The target is SH3 and multiple ankyrin repeat domains 2-like, from Paramuricea clavata.

Target sequence: MTTSLPSIHSIPLPSTPQTTKPLPQLPIKPPPQTEEDKQAIYEAISRFPQDLSGLGVADVSRLLGYLNLSDYVQTFENELIDGMMLVGLDQESLESLGVKPFHCKKLLDFIGGWRPRA

Starting nanobody, numbered sequentially along the chain: QVQLVESGGGLVQAGDSLRLSCAASGRTFSNFAMGWFRQALGKEREFVAVINGSGNRTYYTDSVKGRFTISRDNAKNTVYLQMNSLKPEDTAVYYCARGLINYSSGLYLADDYVYWGQGTQVTVSS

All structures and binding effects here come from computer prediction, not laboratory measurement.

Problem: Does Leu100Ile + Ser105Arg + Leu107Phe hurt predicted binding, relative to the starting design?

Solution: Yes, predicted binding suffers, and the start remains the incumbent, or best design so far. In the binder's CDR3 loop, Leu100 rests against the target's Ala40, Ile41 and Tyr66, Ser105 hydrogen-bonds to its Glu77, and Leu107 grazes its Arg62. The variant has no reliable pose, and no single swap can be blamed.

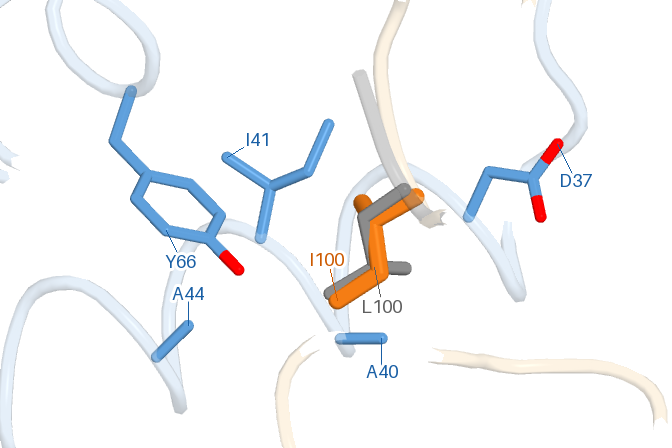
Leu100Ile (old side chain gray, new orange) is overlaid on the earlier pose near the target's Ala40, Ile41 and Tyr66 (blue). In every panel, a dashed line is a polar contact in that particular model; the description keeps to bonds found in a majority of the models.

Problem: True or false: Leu100Pro + Ile101Phe + Ser105Gly is predicted to bind less tightly than the incumbent.

Solution: True, by a wide margin. Besides changing binder positions 100 and 105, this design replaces Ile101, which lies against the target's Gly65 and Tyr66. Altering two neighboring hydrophobic contacts may be costly, but no dependable pose emerges to show how.

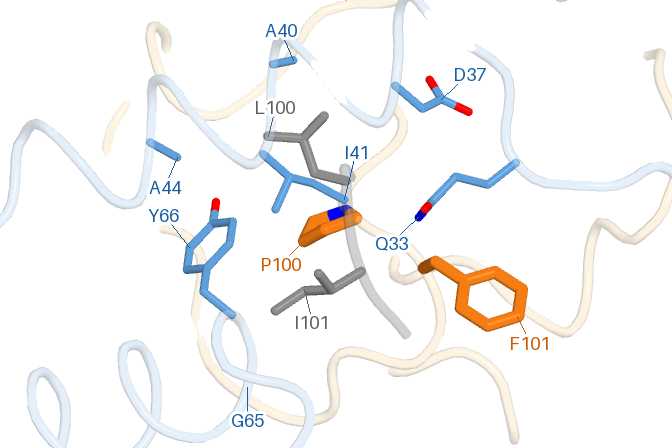
Leu100Pro + Ile101Phe is overlaid on the earlier pose beside the target's Ala40, Ile41, Gly65 and Tyr66.

Problem: Is Arg27Thr harmful or helpful to the complex?

Solution: Neither; it is predicted to be roughly neutral, and the incumbent stays. The pose shifts, but neither side chain at this CDR1 position touches the target steadily, which probably explains the indifference.

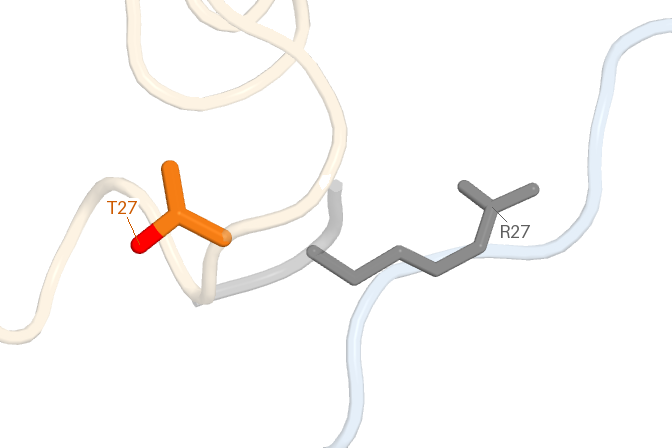
Arg27Thr is shown with no target residue close enough to draw.

Problem: Categorize Leu100Phe + Gly106Ser + Asp111His: affinity-enhancing, affinity-reducing or affinity-neutral.

Solution: Strongly affinity-reducing, by prediction. The swaps enlarge the binder's Leu100, add a side chain where its Gly106 skims the target's Ala58 and Arg62, and remove the acid that forms a salt bridge with the target's Arg47. Any of these could matter, and the model cannot place the variant with confidence.

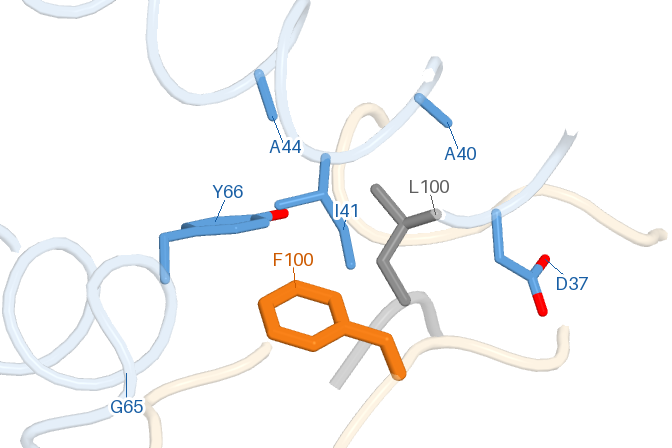
Leu100Phe is overlaid on the earlier pose near the target's Ala40, Ile41 and Tyr66.

Problem: Claim: Tyr108Arg is a better predicted binder than the incumbent. Agree or disagree?

Solution: Agree, and it becomes the incumbent. In CDR3, Tyr108 only brushes the target's Ala58, whereas the positively charged arginine forms a salt bridge with the target's Asp59. The pose shifts and the binder's Arg57 loses its salt bridge to the target's Glu77, but the new pairing apparently outweighs that cost.

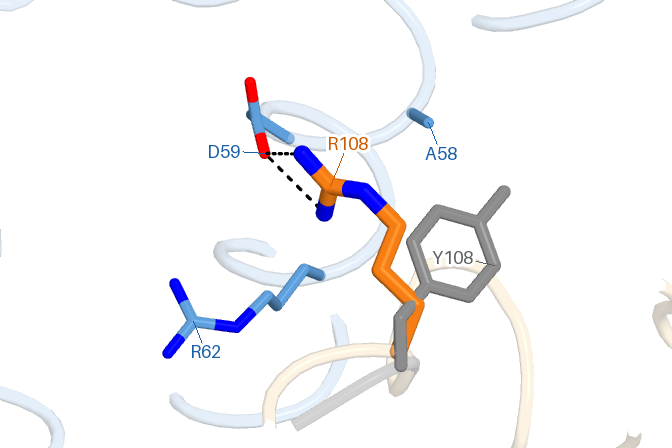
Tyr108Arg is shown with the target's Ala58, Asp59 and Arg62.

Problem: Before Arg27Trp + Gly106Ile + Leu109Tyr goes on an order sheet, is it expected to hurt binding?

Solution: Yes, predicted binding suffers. The binder's Trp27, like the arginine before it, makes no steady contact. In a shifted pose, its Ile106 and Tyr109 press on the target's Ala58 and Arg62, respectively, where the old residues made only glancing contact. The added packing does not explain the loss, and the swaps cannot be separated.

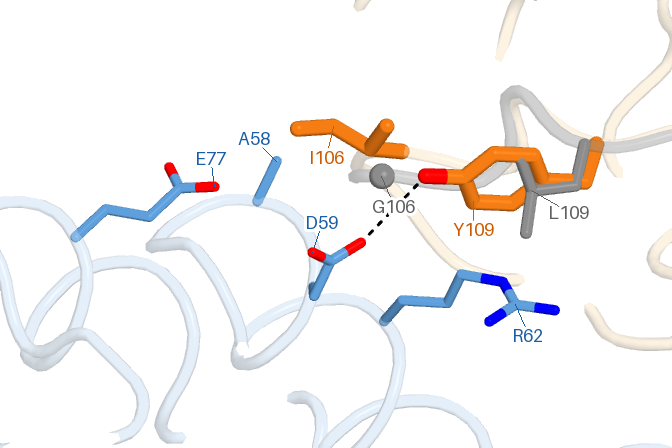
Gly106Ile + Leu109Tyr is shown near the target's Ala58, Asp59 and Arg62.

Problem: True or false: Ile101Phe is predicted to bind less tightly than the incumbent.

Solution: True. The binder's Ile101 now nestles against the target's Ile41, Gly65 and Tyr66, and phenylalanine keeps only the last two. As the pose moves, the binder's Leu100 gains contact with the target's Asp37, while its Tyr103 leaves the target's Val73. A branched aliphatic side chain seems to fit here better than a broad, flat ring.

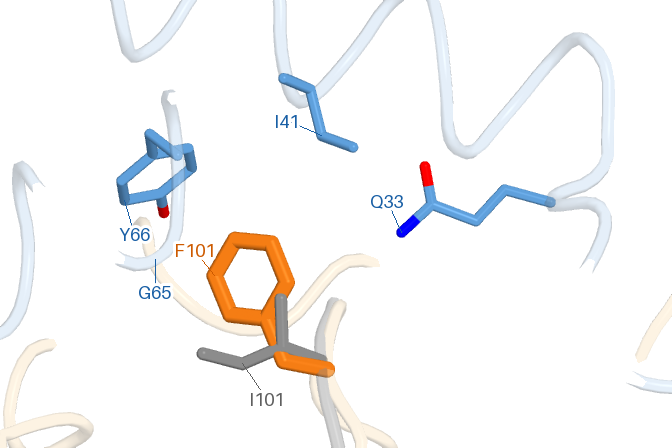
Ile101Phe is shown with the target's Ile41, Gly65 and Tyr66.

Problem: Is Leu100Pro alone harmful or helpful?

Solution: Very harmful, in the prediction. No trustworthy pose remains. Proline lacks leucine's reach toward the target's Ala40, Ile41 and Tyr66, and it constrains the backbone. Every design that replaces Leu100, whether with isoleucine, phenylalanine or proline, has lost its pose, suggesting a need for leucine's particular shape, though only proline is tested alone.

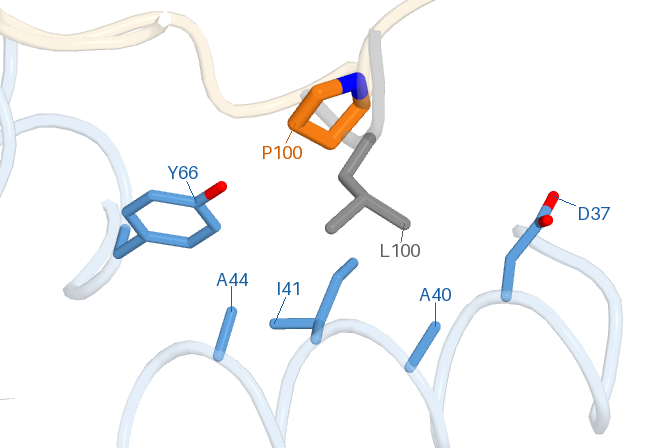
Leu100Pro is overlaid on the earlier pose near the target's Ala40, Ile41 and Tyr66.

Problem: Categorize Tyr103Asp: affinity-enhancing, affinity-reducing or affinity-neutral.

Solution: Affinity-enhancing, as modelled, and it joins Arg108 in the new incumbent. The binder's Tyr103, in CDR3, lies on the target's Ser70 and Val73; after a shift in pose, aspartate touches only Ser70. A small polar residue may suit that serine, but the contacts alone do not account for the gain.

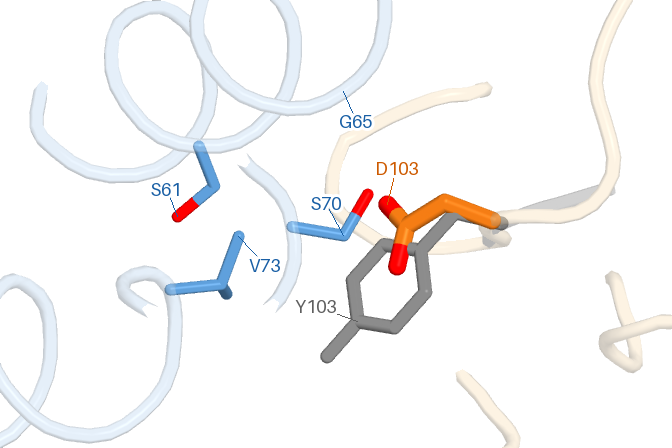
Tyr103Asp is shown with the target's Ser70 and Val73.

Problem: Claim: Tyr115Ser is a better predicted binder than the incumbent. Agree or disagree?

Solution: Disagree; it is predicted to bind worse. Tyr115, at the end of CDR3, just reaches the target's Asp37, and serine makes no steady contact. The pose shifts, taking the binder's Arg108 away from the like-charged target Arg62, which should if anything help. The contacts explain little; perhaps the ring supports the loop's shape.

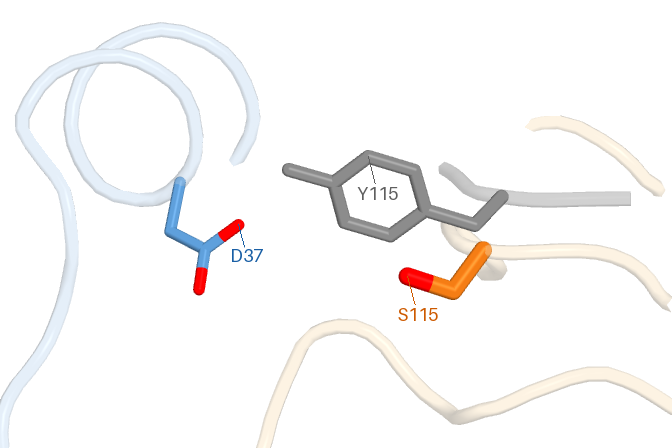
Tyr115Ser is shown with the target's Asp37.

Problem: Is Asn52Ser + Asn102Gln + Ser105Gly expected to hurt binding?

Solution: No, it is predicted to help, and all three swaps carry forward. Binder positions 52 (CDR2) and 102 (CDR3) make no steady contact before or after. Its Ser105 by now rests on the target's Ser61 and Val73; in the new pose, Gly105 instead forms a backbone-to-backbone hydrogen bond with the target's Arg62. Glycine's flexibility may permit that approach, but the credit belongs to the set. The earlier design containing Ser105Gly also carried Leu100Pro and Ile101Phe, each unfavorable alone.

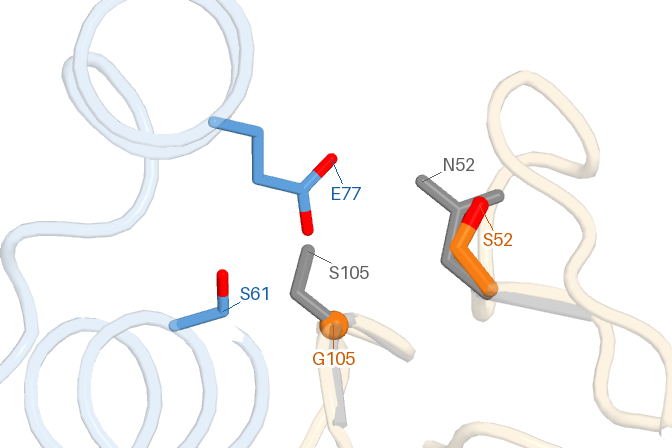
Ser105Gly + Asn52Ser is shown with the target's Ser61 and Glu77.

Problem: True or false: Asn56Asp + Ser104Ala + Arg108Tyr is predicted to bind less tightly than the incumbent.

Solution: True, far less tightly. Binder positions 56 and 104 have no steady contact in either design. Position 108 gives up its salt bridge with the target's Asp59, and the tyrosine lands on a different patch, touching the target's Phe102, Lys105 and Lys106 and hydrogen-bonding to its Asp109. The binder's Phe32 also leaves the target's Gln33. The new contacts probably reflect a displaced binder.

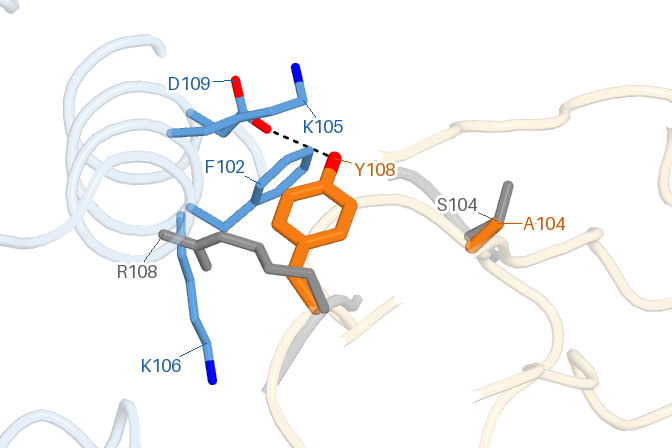
Arg108Tyr + Ser104Ala is shown with the target's Phe102, Lys105, Lys106 and Asp109.

Problem: Is Arg57Tyr harmful or helpful?

Solution: It is predicted to be very harmful. In CDR2, Arg57 leans on the target's Val73. Tyrosine keeps that contact and adds packing and a hydrogen bond with the target's Glu77. In the shifted pose, the binder's Leu107 and Asp112 gain packing on the target's Tyr66, and its Arg108 moves away from the target's Arg62. However, the binder's Tyr59 loses its own hydrogen bond to Glu77, and its Phe32 leaves the target's Gln33. The new tyrosine may compete with Tyr59, while also removing a positive charge near an acid.

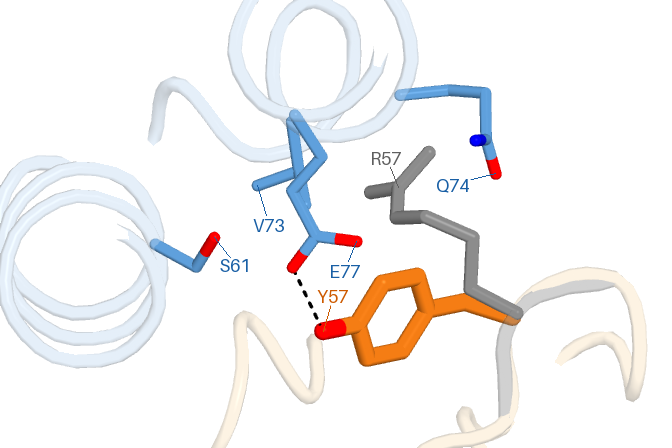
Arg57Tyr is shown with the target's Val73, Gln74 and Glu77.

Problem: Categorize Tyr59Val + Gly105Lys + Gly106Pro: affinity-enhancing, affinity-reducing or affinity-neutral.

Solution: Sharply affinity-reducing, according to the model, which finds no convincing pose. Valine cannot supply the binder Tyr59's hydrogen bond to the target's Glu77. Lysine and proline replace two flexible CDR3 glycines, one bonded to the backbone of the target's Arg62, the other skimming its Ala58, Ser61 and Arg62. Crowding or stiffening is plausible, but no swap is isolated.

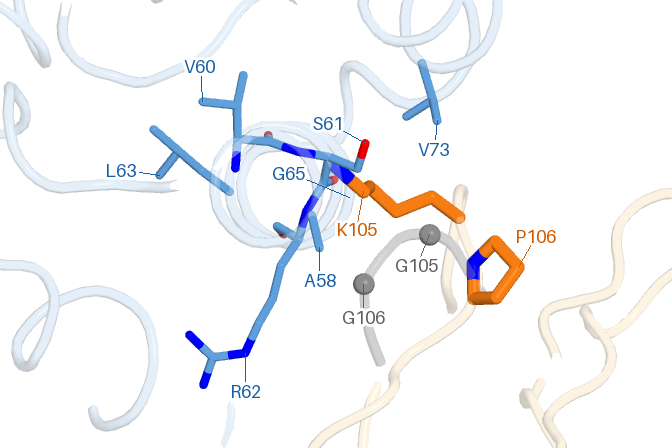
Gly105Lys + Gly106Pro is overlaid on the earlier pose near the target's Ala58, Ser61 and Arg62.

Problem: Claim: Arg108Tyr alone is a better predicted binder than the incumbent. Agree or disagree?

Solution: Disagree; predicted binding is weaker. Tyrosine touches the target's Ala58 and hydrogen-bonds to its Asp59, but the salt bridge is gone, the pose shifts, and the binder's Phe32 leaves the target's Gln33. Charge pairing seems worth more here, even with the target's positive Arg62 nearby. The loss is smaller than when Asn56Asp + Ser104Ala accompanies this swap, so those changes probably contributed there.

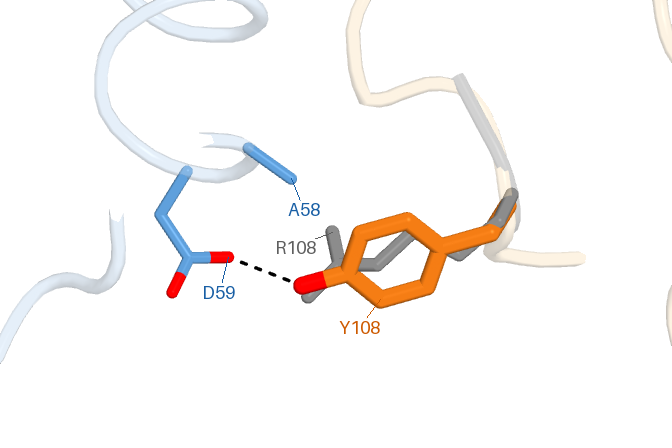
Arg108Tyr is shown with the target's Ala58 and Asp59.

The best design overall carries Asn52Ser + Asn102Gln + Tyr103Asp + Ser105Gly + Tyr108Arg. It has a confidently modelled interface and is predicted to bind far better than the start.

Final sequence: QVQLVESGGGLVQAGDSLRLSCAASGRTFSNFAMGWFRQALGKEREFVAVISGSGNRTYYTDSVKGRFTISRDNAKNTVYLQMNSLKPEDTAVYYCARGLIQDSGGLRLADDYVYWGQGTQVTVSS

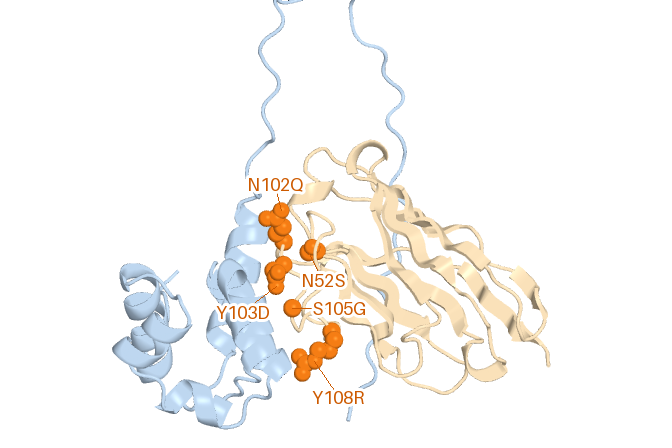
The final complex shows the target in pale blue, the binder in pale orange and the changed side chains as orange spheres.

The predictions favor an aliphatic center in CDR3, with Leu100 on the target's Ala40 and Tyr66, and Ile101 on its Ile41, Gly65 and Tyr66. Complementary charges surround this center: the binder's Arg108 pairs with the target's Asp59, Arg98 with its Asp37, and Asp112 with its Arg62, while also hydrogen-bonding to its Tyr66. Of these charged positions, only 108 is tested directly.

Small residues are favored at binder positions 103 and 105: aspartate beside the target's Ser70 and, on less direct evidence, glycine against the backbone of its Arg62. In CDR2, the preferred arrangement has Arg57 on the target's Val73 and Tyr59 bonded to its Glu77. In CDR1, Thr28 and Phe32 touch the target's Pro31 and Gln33.

The predictions argue against proline at binder position 100, phenylalanine at 101, tyrosine at 57 or 108, and serine at 115. Designs that replace Gly106 also fare worse, though always with other swaps present. Extra contacts alone are a poor guide, since several designs gain them and still lose predicted affinity.